Changing a nanobody against a SnoaL-like protein

The target is a SnoaL-like protein from Roseibium: MNPPGKQITNGFNGRLEKRFQAFFYDWMFGDEMSPEQVLETYFDPGFTAVIDWHSLSRAEFGSRIKRMRQEAVVQNQVFHQMMEDGDRLFSMHELSGVSLASGKPFETFAIAYFEFNDNRLLRGYLNSVTKGDARDRDIASQH

The starting nanobody, numbered sequentially along its chain: QVQLQESGGGLVQAGGSLRLSCAASGNTSSLGIMGWYRQAPGKEREFVAAIRRIGETQYADSVKGRFTISRDNAKNTVYLQMNSLKPEDTAVYYCASIMYGYWGQGTQVTVSS

All structures and effects described here come from a structural model, so they are plausible predictions that no experiment has checked.

What happens with I54Q+M99E? The binder's Ile54, in CDR2, shares a backbone hydrogen bond with target Asp31 and rests against Glu32, Met33 and Ser34. Its Met99, in CDR3, lies against target Tyr25 and Phe29.

Prediction: The pair is predicted to weaken binding, so the starting design remains the parent, on which changes are made. The variant cannot be placed reliably. Polar side chains may suit these packing sites poorly, but neither change can be singled out.

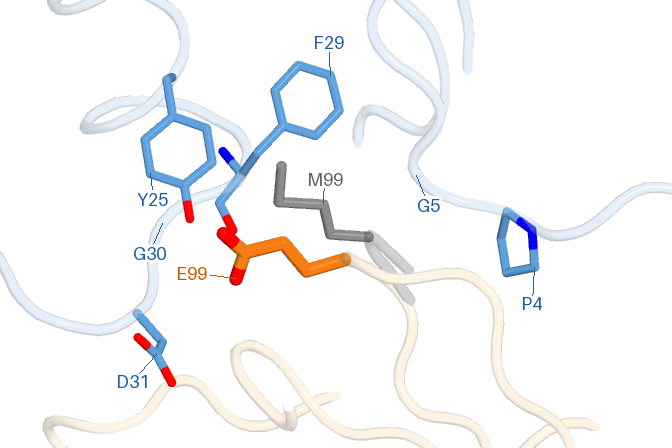
M99E overlaid on the parent's pose near target Tyr25 and Phe29, with the old side chain gray, the new one orange and target residues blue. Only one of the repeated predictions is pictured each time, with dashes for its possible hydrogen bonds; the discussion ignores those that don't recur across predictions.

How about Q58N+G101K? In CDR2, binder Gln58 hydrogen-bonds to the backbone of target Arg69 and Ala72 and touches Val73 and Leu100. Binder Gly101, in CDR3, grazes target Pro3 and Pro4.

Prediction: This variant is predicted to impair binding and is dropped. The binder shifts, its Lys101 meets target Gln75, and its Tyr37 loses a hydrogen bond there. Asn58 keeps target Arg69 and Leu100 but loses Ala72 and Val73, perhaps because it is shorter.

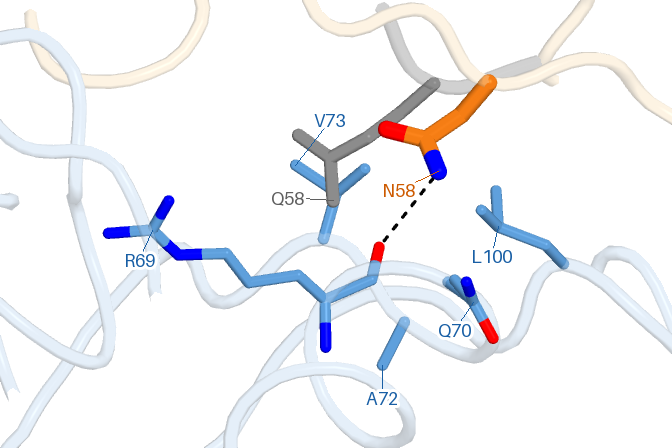
Q58N with target Arg69, Ala72, Val73 and Leu100.

Does G101F alone, putting a ring on that scarcely engaged glycine, make a difference?

Prediction: It is predicted to weaken binding, and the parent stays. Phe101 leans on target Gln75, while binder Ile33 leaves target Phe29 and binder Arg52 loses its hydrogen bond to target Trp27. The added bulk may unsettle contacts elsewhere.

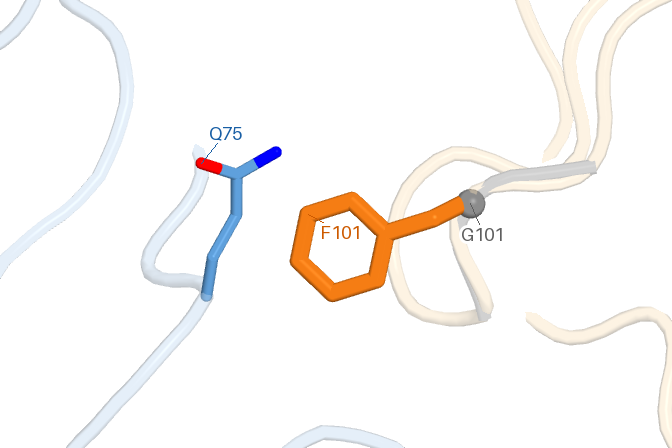
G101F beside target Gln75, with the parent overlaid on the new pose.

What follows from I54F+Y100H? Binder Ile54 lies along the target's Asp31 to Ser34 loop, while Tyr100 in CDR3 only brushes target Tyr25.

Prediction: Together they are predicted to impair binding, and neither is kept. In a shifted pose, His100 touches target Pro3 and Pro4. Phe54 contacts target Asp31 and Glu32 without the backbone hydrogen bond, so the ring may fit poorly, though either change could be responsible.

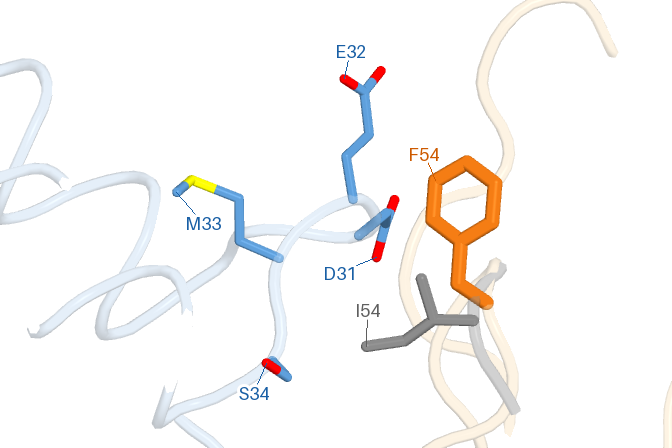
I54F with target Asp31 through Ser34.

Can Y59H matter, when Tyr59 in CDR2 hardly reaches target Leu100?

Prediction: The change is predicted to improve binding, and this variant becomes the parent. His59 has the same glancing contact, so the contacts do not explain the gain.

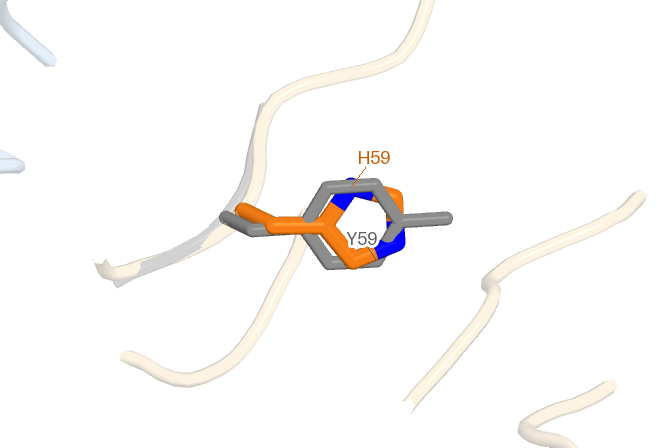
Y59H, with no target residue near enough to draw.

What does I54L do? It swaps binder Ile54, bonded to target Asp31 and nestled against Glu32 through Ser34, for its isomer.

Prediction: Leucine is predicted to weaken binding greatly and is discarded. It merely skims target Asp31 and Glu32. Binder Arg52 loses hydrogen bonds to target Trp27 and Met28, and binder Arg53 its backbone bond to target Asp31. This loop seems to need isoleucine's shape, branched close to the backbone, beyond simple hydrophobicity.

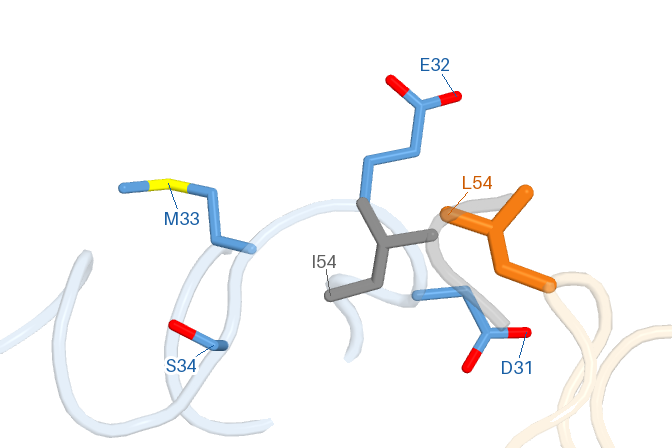
I54L with target Asp31 through Ser34.

And G101S, which adds a small polar side chain where the binder's glycine only skirts the target?

Prediction: Serine is predicted to impair binding, so glycine stays. Ser101 hydrogen-bonds to target Gln75, but binder Arg52 again loses its bond to target Trp27. Since small and large replacements both cost something, CDR3 may depend on glycine's backbone freedom.

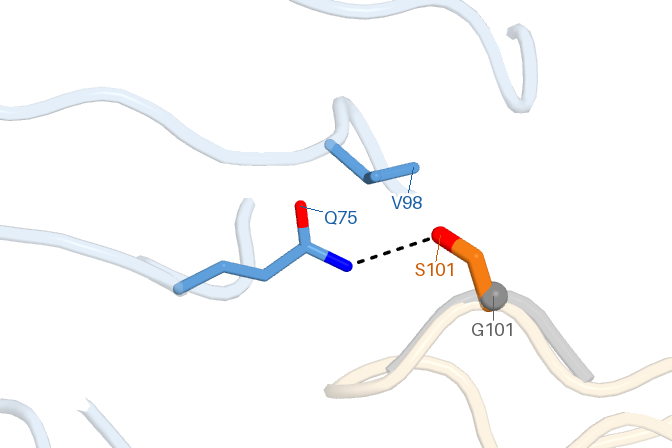
G101S near target Gln75 and Val98, with the parent overlaid on the new pose.

How does R52L fare? Arg52, in CDR2, hydrogen-bonds to the backbone of target Trp27, Met28 and Gly30 and touches Asp31, but also sits against the target's positively charged Arg69.

Prediction: The change is predicted to impair binding severely and is left behind. No dependable pose emerges. Leucine's side chain cannot donate hydrogen bonds, a loss that probably outweighs any relief from charge repulsion.

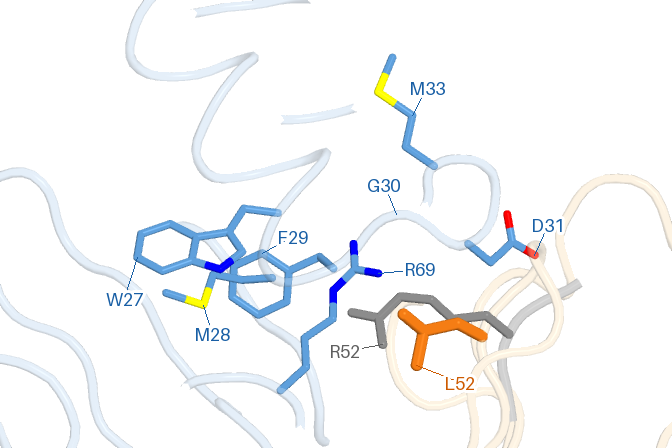
R52L overlaid on the parent's pose, with target Trp27, Met28, Gly30 and Arg69.

What of I33R+H59F? Ile33, in CDR1, contacts target Phe29, Gly30 and Asp31, while binder His59 grazes target Leu100.

Prediction: The combination is predicted to weaken binding, leaving the parent in place. Phe59 remains peripheral. Arg33 hydrogen-bonds to the backbone of target Met28 and, through its own backbone, to Asp31, while binder Arg52 and Arg53 lose bonds to those residues. The new arginine may compete with its neighbors, though its effect is not isolated.

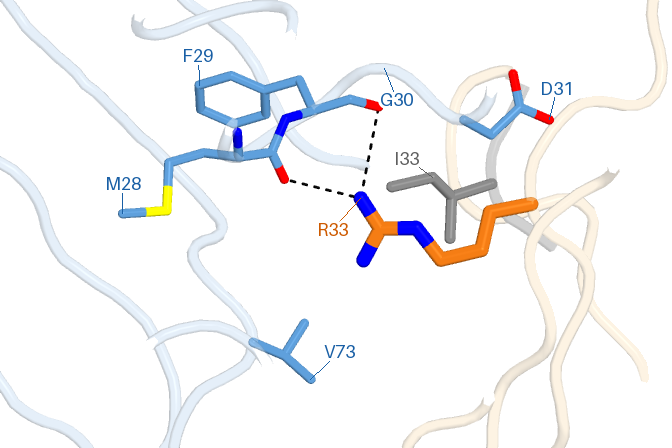
I33R with target Met28 through Asp31.

What if binder Ile33, lying against target Phe29 through Asp31, undergoes I33L instead?

Prediction: This is predicted to strengthen binding greatly, and Leu33 joins His59 in the new parent. Its backbone hydrogen-bonds to that of target Phe29, and binder Tyr37 now packs against target Gln75. Moving the side chain's branch outward may let the backbones approach each other.

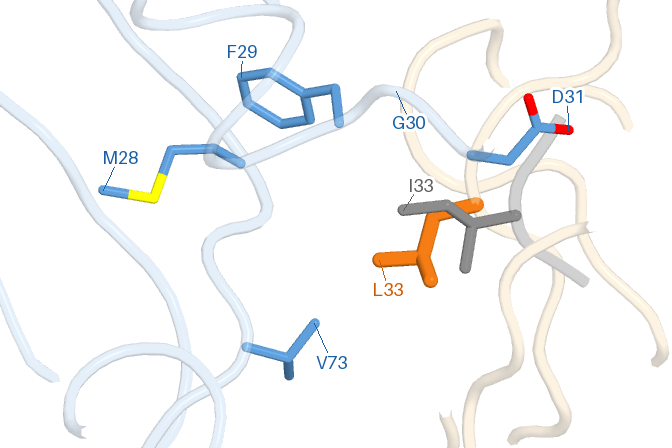
I33L with target Met28 through Asp31 and Val73.

Does L31I have an effect, given that Leu31 in CDR1 makes no lasting target contact?

Prediction: Binding is predicted to stay about the same, and the parent is retained. Ile31 finds no steady partner either, which probably explains the indifference.

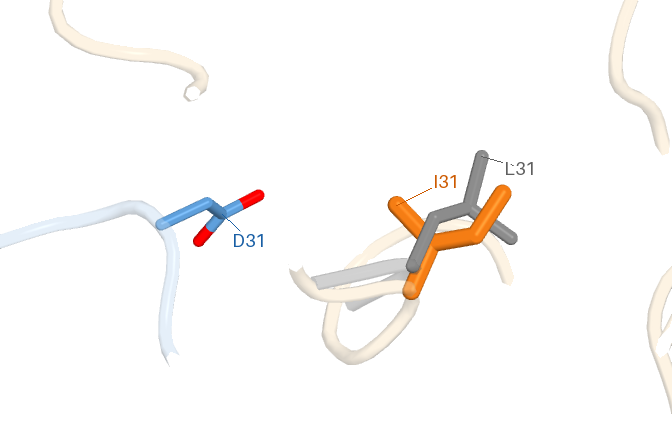
L31I near target Asp31.

Where does I54W lead, placing the largest side chain where binder Ile54 meets target Asp31 through Ser34?

Prediction: Tryptophan is predicted to weaken binding sharply and is not adopted. It hydrogen-bonds to the backbone of target Gly30 and touches Met33, Ser34 and Pro35. However, the binder moves, separating its Leu33 and Tyr37 from their hydrogen-bond partners, target Phe29 and Gln75. Accommodating the ring apparently costs more than it brings.

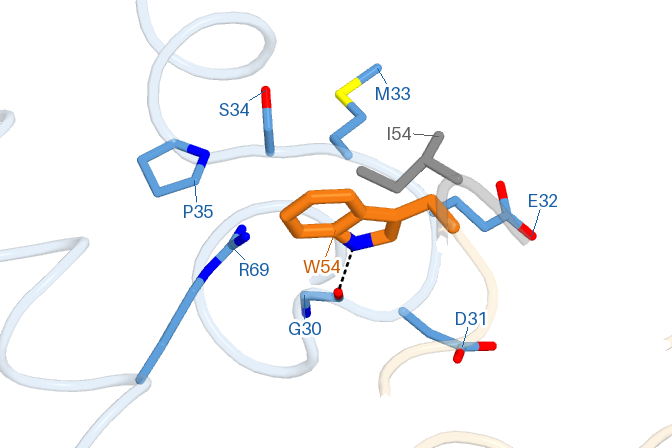
I54W with target Gly30 through Pro35 and Arg69.

How does R52L behave with Leu33 in the parent? Binder Arg52 still bonds to the backbone of target Trp27, Met28 and Gly30.

Prediction: Again it is predicted to impair binding severely, with no trustworthy pose, and arginine stays. Leu33 evidently cannot compensate for those hydrogen bonds.

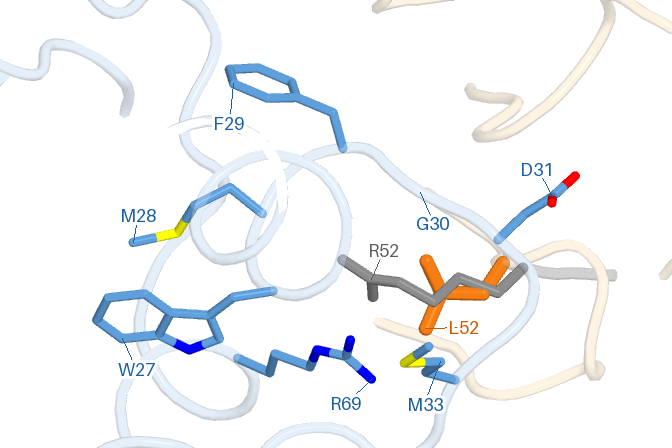
R52L overlaid on the parent's pose, with target Trp27 through Asp31 and Arg69.

What comes of R53Y+G101A? Arg53, in CDR2, holds target Asp31 through packing, a backbone hydrogen bond and a salt bridge. Binder Gly101 just brushes target Pro3.

Prediction: The pair is predicted to weaken binding greatly and is set aside. The variant has no convincing placement. Removing a positive charge beside an acidic loop could be responsible, as could replacing the glycine.

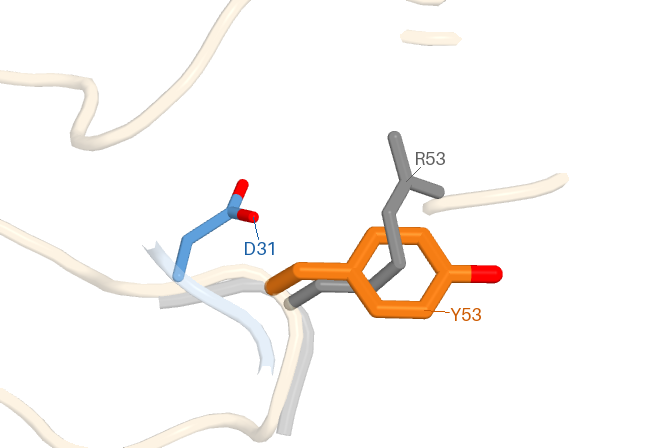
R53Y with target Asp31.

Does Y102F alter anything by removing the hydroxyl from Tyr102, a CDR3 residue without persistent target contact?

Prediction: It is predicted to leave binding essentially unchanged and is not carried forward. Phe102 is equally unengaged, suggesting that the hydroxyl contributes little.

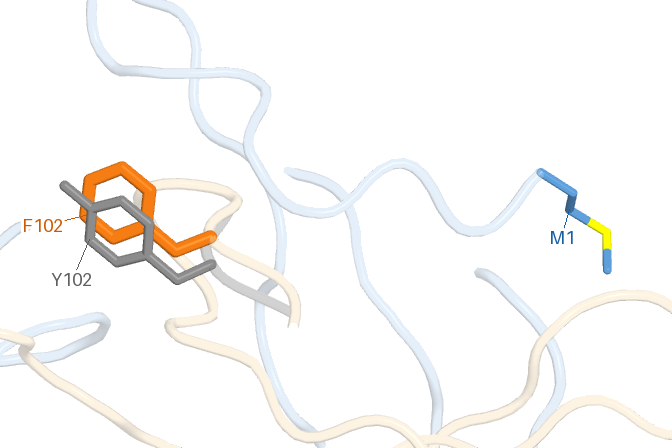
Y102F near target Met1.

What about L31I+M99F? Binder Leu31 has no regular target partner, while binder Met99 rests on target Tyr25 and Phe29.

Prediction: This variant is predicted to improve binding, and both changes are kept. Phe99 retains those aromatic partners and adds target Gln7. Binder Ile31 grazes target Asp31, which loses its salt bridge to binder Arg71. Because L31I alone makes little difference, the gain probably comes from the ring filling this aromatic patch, although the changes may cooperate.

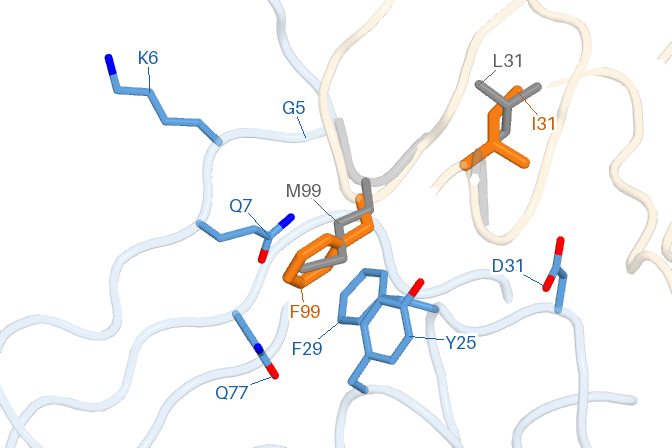
L31I+M99F with target Gln7, Tyr25, Phe29 and Asp31.

The best design overall carries L31I+I33L+Y59H+M99F and is predicted to bind far better than the start, in a confidently modelled pose: QVQLQESGGGLVQAGGSLRLSCAASGNTSSIGLMGWYRQAPGKEREFVAAIRRIGETQHADSVKGRFTISRDNAKNTVYLQMNSLKPEDTAVYYCASIFYGYWGQGTQVTVSS

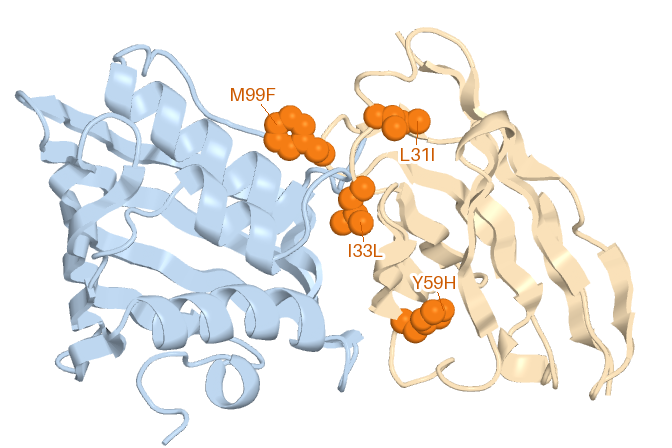
The final complex, with the target pale blue, the binder pale orange and the changed side chains as orange spheres.

What, then, does this target want? The predictions favor a binder that closely follows the target's Met28 to Ser34 stretch. On the binder, that means Leu33 for backbone pairing, Arg52 to donate hydrogen bonds, a positive Arg53 beside the acidic residues, and the particular shape of Ile54. They also favor an aromatic side chain at binder position 99, facing target Tyr25 and Phe29, and His59 for reasons that remain unclear.

Around this core, binder Glu56 and Gln58 make polar contacts with target Arg69, binder Tyr37 bonds to target Gln75, and binder Phe47 covers the target's hydrophobic Val73, Val98 and Leu100. The predictions disfavor leucine at binder position 52, reshaping or enlarging Ile54, and adding a side chain at Gly101, even one that gains a contact of its own.